Editing a nanobody against a Flavipsychrobacter stenotrophus protein

The target is the secretion system C-terminal sorting domain-containing protein of Flavipsychrobacter stenotrophus.

Target sequence, possibly a single domain: MNDVTIIPNPAHNIISVQVTNSNTNGTVELINTIGQLVGKQAISSGTTSMDISALPTGLYIAVVHVNGAMVVKKVQKL

Starting nanobody, numbered sequentially along the chain: QVQLVETGGGLVQPGGSLRLSCTASGFTGEDYFATWYRQAPGKQRELVAVIISKQLSRNYTDSVRGRFTISRDNTKNMVYLQMNSLKPEDTAVYYCNVDVGDSWGQGTQVTVSS

Structure prediction before any mutation:
């Protein structure tokens, strides 16, 4: 079971992607509301930080692939 | 209230294809993504496909990538899942959703068996 949490939300500059299980090929992609990929980073078990300070204020969709599963989350950038 | 109706499931042999449809009604706001989930007996519901913005970004779990295609026709409030090269492990009830909604439809049963 893969439990994925993204905090803080809303966020200013940094989001933390927290995964309670790990695998060898996890990723997080941030996608804006018109479907453009604006950030991508490998993730592992525990916490992975992602710098979003350069992104415009707005809503983003995080697509997380971990341990063969996919999770989608909304992220509000301040 | 948002109402979701899934159709298109059925019994199919391994290697076969099905096209699932989802009608979403009762909402008046904007939505940013649509999803298909599935739930096999005794398992948790899992996300298998997401489409973000009506036509530009699609993502899939590894187990269905290359075999399933999510699509959307906003003029008819429809979300689709084209399922090709079906395997017994794809047997599940399939559910759609729009954004991260609390409401679920009945789902549509897909059974892949020889």
């Amino acid at each position: 079971m893969n439990d994925v949490t993204i905090i803080p939300n809303p966020a200013h500059n940094i989001i933390s992607v927290q995964v309670t299980n790990s695998n060898t090929n996890g990723t997080v992609e941030l996608i804006n509301t018109i479907g453009q990929l604006v950030g991508k980073q490998a993730i592992s078990s525990g916490t992975t930080s992602m710098d979003i300070s350069a992104l415009p204020t707005g809503l983003y969709i995080a697509v997380v692939h971990v341990n063969g599963a996919m999770v989608v989350k909304k992220v509000q950038k301040l | 209230q948002v109402q979701l109706v899934e159709t298109g499931g059925g019994l199919v042999q391994p290697g076969g294809s099905l096209r699932l449809s989802c009608t979403a009604s009762g909402f008046t706001g904007e939505d940013y993504f649509a999803t298909w989930y599935r739930q096999a007996p005794g398992k948790q519901r899992e996300l298998v496909a997401v489409i973000i913005s009506k036509q530009l970004s699609r993502n899939y779990t590894d187990s269905v990538r290359g075999r399933f295609t999510i699509s959307r026709d906003n003029t008819k409030n429809m979300v689709y899942l084209q399922m090709n090269s079906l395997k017994p492990e794809d047997t599940a009830v399939y559910y759609c959703n729009v954004d991260v909604g609390d409401s679920w439809g009945q789902g549509t049963q897909v059974t892949v068996s020889s």

Every structure and every effect on binding here is a computer prediction, not a measurement.

True or false: the F33P+V50T design would outperform the starting nanobody, our working design. False, it is predicted to do far worse. The binder's Phe33, in CDR1, rests against target Ile61, Val72 and Lys74, and its Val50, in CDR2, against target Met70. The edited binder cannot be placed reliably. Proline removes an aromatic ring and constrains the backbone, while threonine brings a hydroxyl to a greasy contact, so either could be responsible.

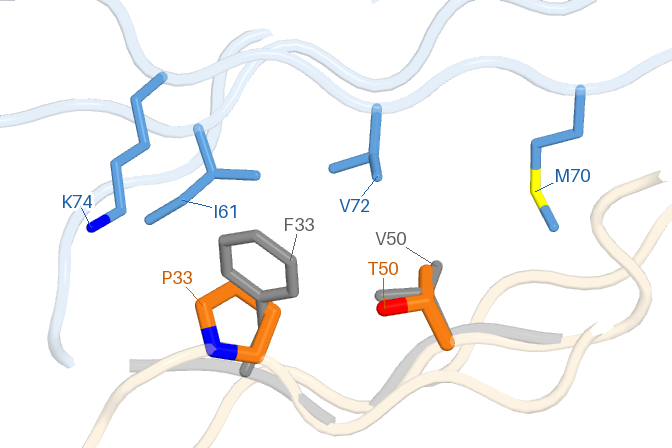
F33P+V50T overlaid on the earlier pose near target Ile61, Met70, Val72 and Lys74, with old side chains gray, new ones orange and target residues blue. Dashes in these pictures mark polar contacts in a single prediction; some don't hold up in repeat predictions, and the text doesn't count them.

What does Y32G+F33V do to recognition of the target? Predicted recognition suffers. In CDR1, Tyr32 lies against target Thr33 and Leu59, whereas glycine holds neither. The binder's Val33 keeps target Ile61 but falls short of Val72 and Lys74. New contacts elsewhere apparently cannot make up for two missing rings.

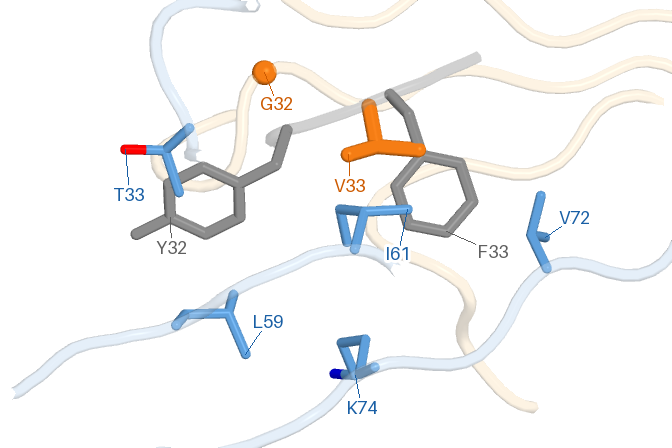
Y32G+F33V beside target Thr33, Leu59, Ile61, Val72 and Lys74.

Is I52H+S53T+L56I likely to strengthen binding? No, it is predicted to weaken it greatly, and no dependable pose emerges. In the working design's CDR2, Ile52 meets target Ile31 and Ile61, Ser53 meets target Ile34, and Leu56 has no lasting partner. A polar histidine between two isoleucines is a plausible culprit, though the three edits cannot be separated.

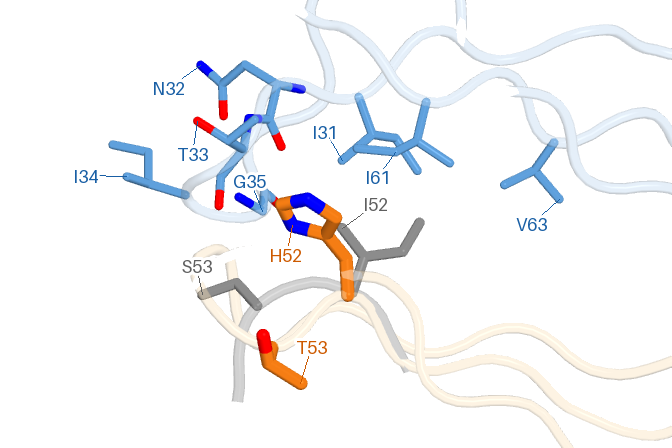
I52H+S53T overlaid on the earlier pose near target Ile31, Ile34 and Ile61.

After Y32T+D99W, does the binder hold the target more or less avidly? Less avidly, the prediction says. Asp99 in CDR3 forms a salt bridge with target Lys74; tryptophan gives that up and leans on target Leu59. The binder's new Thr32 hydrogen bonds to the backbone of target Thr33 and touches Ile34. The pose shifts, and binder Phe33, Ile52 and Ser53 each lose a contact, so the cost may extend well beyond the edited sites.

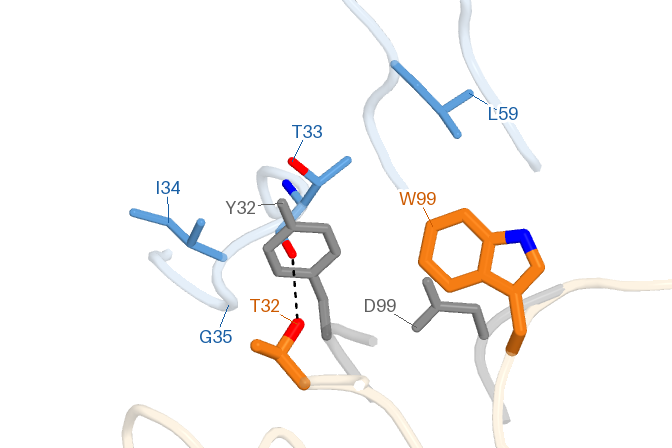
Y32T+D99W near target Thr33, Ile34 and Leu59, with the old binder overlaid on the new pose.

Could you say whether the binder attaches better after I52A+S53T+S57G? No, it is predicted to attach far less well, with no trustworthy pose. The original CDR2 residues cover target Ile31, Ile61, Ile34 and Gly35. Alanine probably leaves a gap beside the target's isoleucines, and glycine may loosen the loop, but there are no new contacts to confirm either idea.

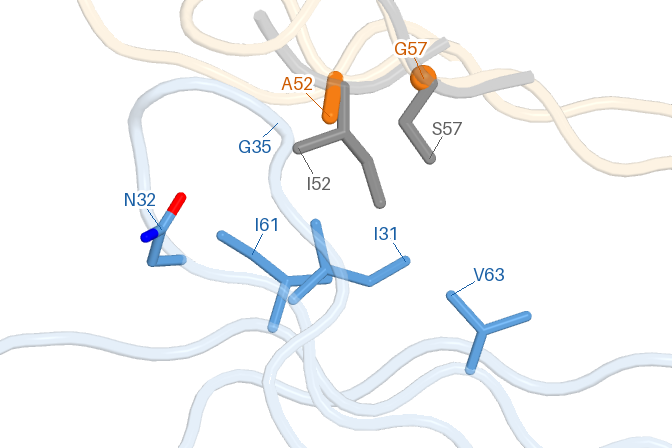
I52A+S57G overlaid on the earlier pose near target Ile31, Gly35 and Ile61.

Does F33W reduce binding? Yes, predicted binding falls. Tryptophan keeps phenylalanine's contacts with target Ile61 and Lys74 but loses Val72, and the binder's Asp99 no longer nestles against Lys74. This lone edit suggests that the smaller ring fits the patch better, and that extra hydrophobic surface is no help in itself.

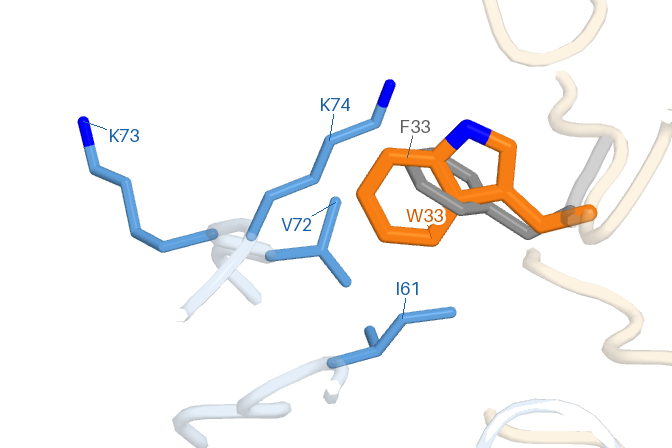
F33W beside target Ile61, Val72, Lys73 and Lys74.

True or false: Y32W would beat the working design. False, it is expected to underperform. Tyrosine reaches target Thr33 and Leu59, while tryptophan finds no stable contact, perhaps because its double ring cannot settle in the same place. Binder Val50 gains target Val72 and binder Leu56 gains target Ile34, without repaying the loss.

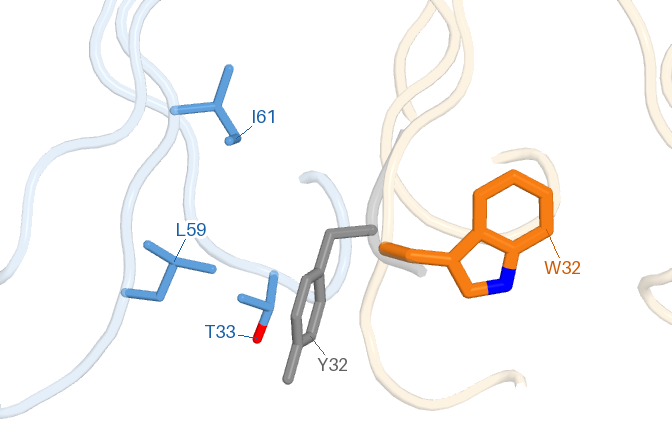
Y32W beside target Thr33, Leu59 and Ile61.

Can you help me work out how Y32R+V50M affects recognition? It suffers badly in the prediction. The binder's Arg32 keeps target Thr33 but loses Leu59, and its Met50 trades target Met70 for Val63. Nearby, binder Ile52, Ser53 and Asn59 lose target Ile61, Ile34 and Val63 respectively. The longer methionine may crowd CDR2, and a charged arginine may be a poor partner for leucine.

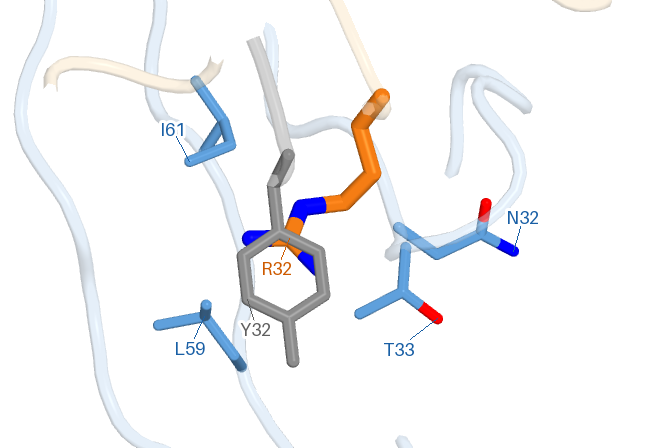
Y32R beside target Asn32, Thr33, Leu59 and Ile61.

Is T35N+S53T likely to tighten binding? No, it is predicted to weaken it. The binder's Thr35, in CDR1, only grazes target Val72, and asparagine loses even that. Its Ser53 sits against target Ile34, whereas threonine merely brushes the loop from Thr33 to Gly35. The added methyl group may hinder a close approach, though either edit could carry the cost.

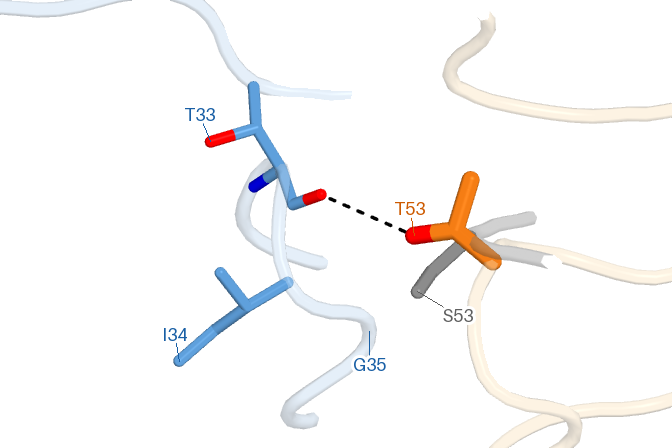
S53T beside target Thr33, Ile34 and Gly35.

After K54R+L56G, is the target bound more or less avidly? More avidly, by prediction, and this becomes the working design. Neither CDR2 position has a persistent target contact before or after, so the contacts do not explain the gain. Arginine preserves the positive charge, and glycine might let the loop turn more easily, but that is conjecture.

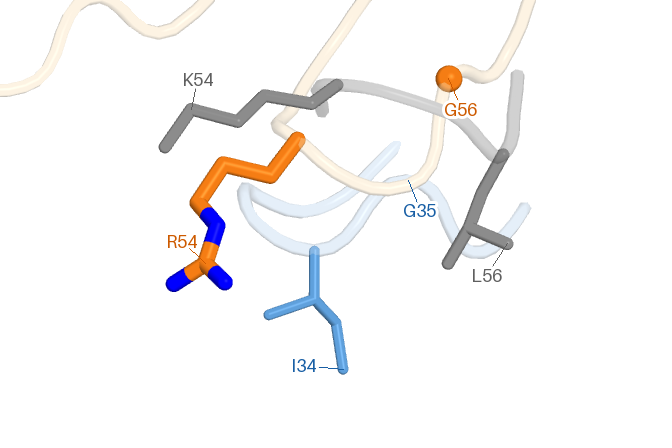
K54R+L56G near target Ile34 and Gly35.

Would you say the binder attaches better after N59Y? No, it is predicted to attach about as before, and the edit is not kept. Asn59 in CDR2 touches target Val63 and hydrogen bonds to His65. Tyrosine spreads over target Ile31, Val63 and His65, while other binder residues gain hydrogen bonds to Gly35 and His65. These additions may simply offset the loss of asparagine's own bond.

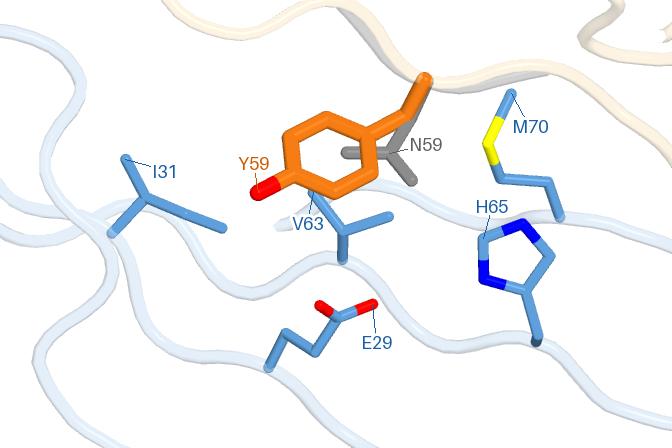
N59Y beside target Glu29, Ile31, Val63, His65 and Met70.

Does Y32I+I52F+V100L reduce binding? No, predicted binding increases, and all three edits join the working design. The binder's Phe52 keeps target Ile31 and Ile61 and adds Gly35 and Val63. In CDR3, Leu100 lies against target Val72 and Lys74, where valine only skimmed Lys74. Binder Ile32 retains target Thr33 alone.

Around these edits, the binder's Arg54 replaces its Ser53 against target Ile34, and backbone hydrogen bonds form with target Ile34 and Gly68. Target Lys74 loses its contact with binder Phe33 and its salt bridge with binder Asp99. Fuller hydrophobic packing plausibly outweighs these losses, although no single edit can take the credit.

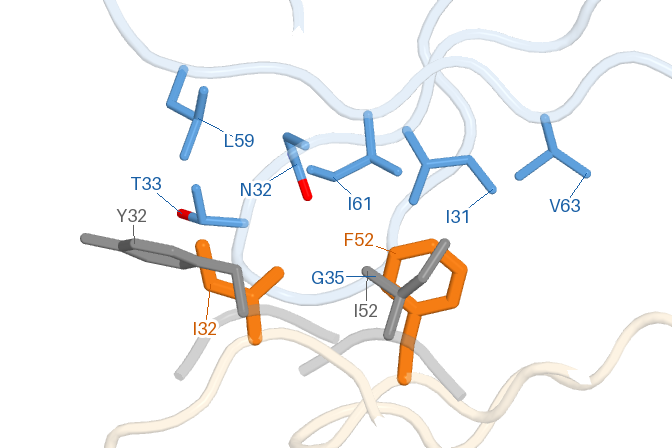
Y32I+I52F beside target Ile31, Thr33, Gly35, Leu59, Ile61 and Val63.

True or false: V50I+N59L would outperform this working design. False, the two are predicted to tie, so neither edit stays. The binder's Ile50 adds target Val63 and Val72 to Met70. Its Asn59, by now touching target Val63 and Met70, becomes a leucine that touches only Val63, and its Phe52 loses Val63. Packing seems to be redistributed among neighbours with no net benefit.

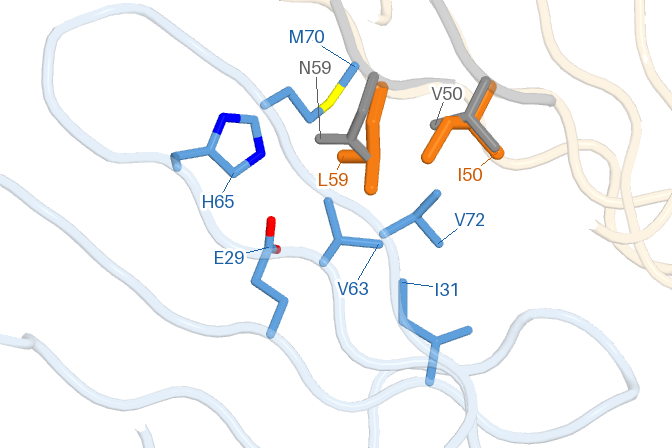
V50I+N59L beside target Val63, His65, Met70 and Val72.

How do you suppose Q55S affects recognition? Predicted recognition improves, and the edit enters the working design. Gln55 in CDR2 lies along target Ile34, Gly35 and Gln36, with a bond between its backbone and that of Ile34. Serine touches only Gly35 and hydrogen bonds to that residue's backbone. A short polar side chain appears to suit this loop, where the target's glycine leaves the main chain accessible.

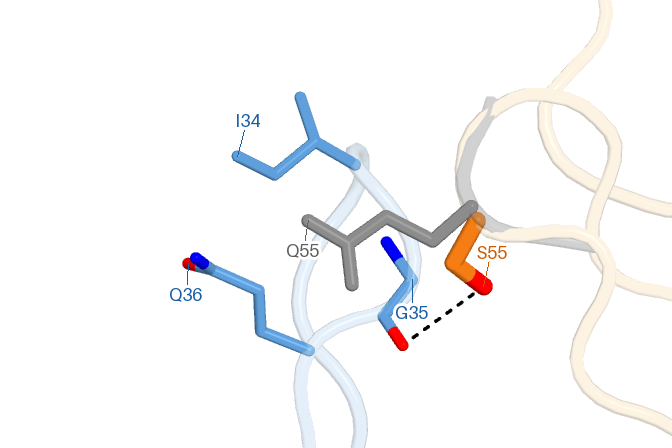
Q55S beside target Ile34, Gly35 and Gln36.

Is D99L likely to strengthen binding? No, it is predicted to weaken it sharply. Aspartate and leucine both make a backbone hydrogen bond to target Lys74, and the earlier salt bridge is already absent, so the contacts leave this unexplained. The negative charge may still complement the target's nearby lysines, or aspartate may help shape CDR3.

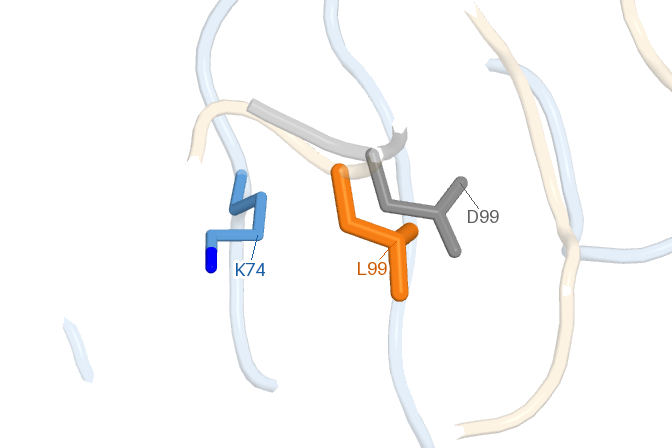
D99L beside target Lys74.

After I32V+F52V+R54W, does the binder bind more or less avidly? Far less avidly, as modelled. Its Val32 adds target Ile61 to Thr33, but its Val52 cannot reach target Val63, and its Trp54 abandons arginine's contact with target Ile34. Binder Ser55 also lets go of target Gly35. Despite some new contacts elsewhere, the likeliest reading is that CDR2 sits less snugly.

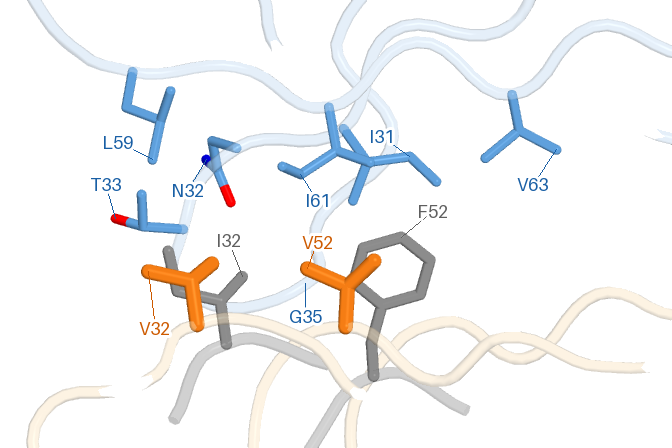
I32V+F52V beside target Ile31, Thr33, Gly35, Ile61 and Val63.

Could you tell me whether I32H+S55N makes the binder attach better? No, predicted attachment is about as before, and the working design stands. Histidine touches target Thr33 just as isoleucine does. Asparagine preserves serine's hydrogen bond to the backbone of target Gly35 and adds a backbone bond with Ile34, while binder Ser57 also bonds to Gly35. Both replacements seem able to do their predecessors' jobs.

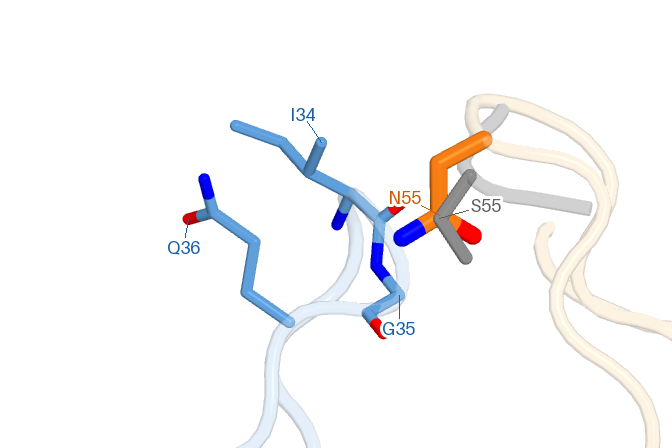
S55N beside target Ile34, Gly35 and Gln36.

Does I32M+L100P reduce binding? Yes, the predicted drop is large. The binder's Met32 reaches beyond target Thr33 to Leu59 and Ile61, and its Asp99 regains the salt bridge with target Lys74. Yet where binder Leu100 spans target Val72, Lys73 and Lys74, proline holds nothing, and CDR2 loses some of its contact with target Gly35 and His65. Proline's rigid ring and missing amide hydrogen may distort CDR3, though methionine could share the blame.

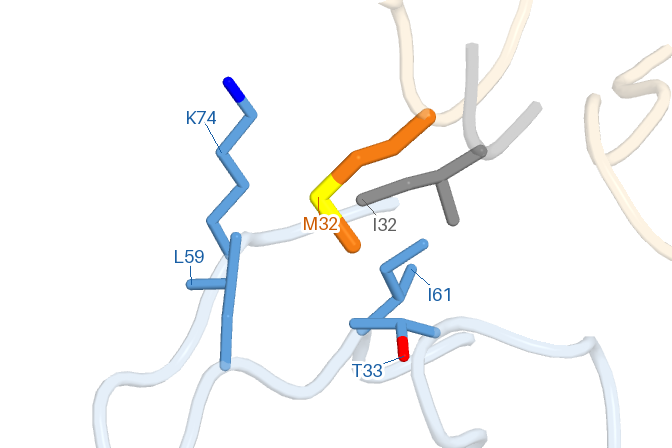
I32M near target Thr33, Leu59, Ile61 and Lys74.

The best design overall carries Y32I+I52F+K54R+Q55S+L56G+V100L. It is predicted to bind far better than the starting nanobody, and its interface is modelled with confidence.

Final sequence: QVQLVETGGGLVQPGGSLRLSCTASGFTGEDIFATWYRQAPGKQRELVAVIFSRSGSRNYTDSVRGRFTISRDNTKNMVYLQMNSLKPEDTAVYYCNVDLGDSWGQGTQVTVSS

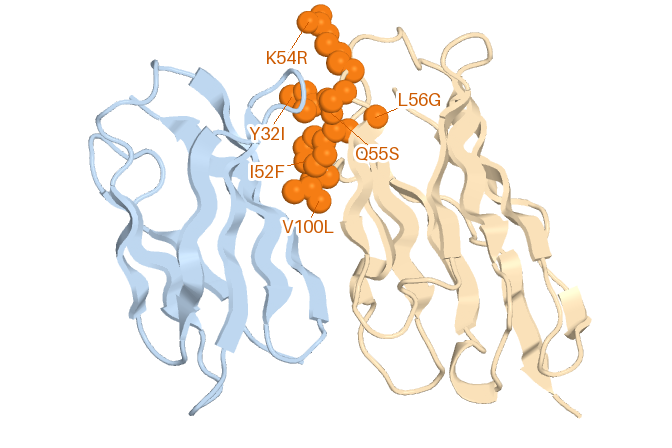
The final complex, with the target pale blue, the binder pale orange and side chains that differ from the start as orange spheres.

What, then, does this target want from a binder? The predictions favour well-fitted hydrophobic cover for its strand residues Ile31, Ile61, Val63, Met70, Val71 and Val72. On the binder, that means phenylalanine at 33 and 52, leucine at 100, and aliphatic side chains at 50 and framework position 47, although Phe52 and Leu100 arrive together and Leu47 is never varied. Binder position 32 rests on target Thr33, where isoleucine serves and histidine appears tolerable.

Around that core, the predictions favour polar binder residues: a short hydrogen bonding side chain at 55 for target Gly35, Arg54 by target Ile34 in combination with Gly56, and Asp99 beside target Lys74. In the final model, binder Asn59 bonds to target Glu29 and His65, though it seems replaceable, and binder Thr61 and Asp62 hold the backbone of target Gly68.

The predictions disfavour tryptophan at binder position 32 or 33 and leucine at 99. Designs with proline at 33 or 100, a small or polar residue at 52, or threonine at 53 also fare poorly, always in company with other edits. Added contacts alone do not reliably raise predicted binding; the favoured designs fit the hydrophobic strands while keeping CDR2 settled against the target's Ile34 and Gly35.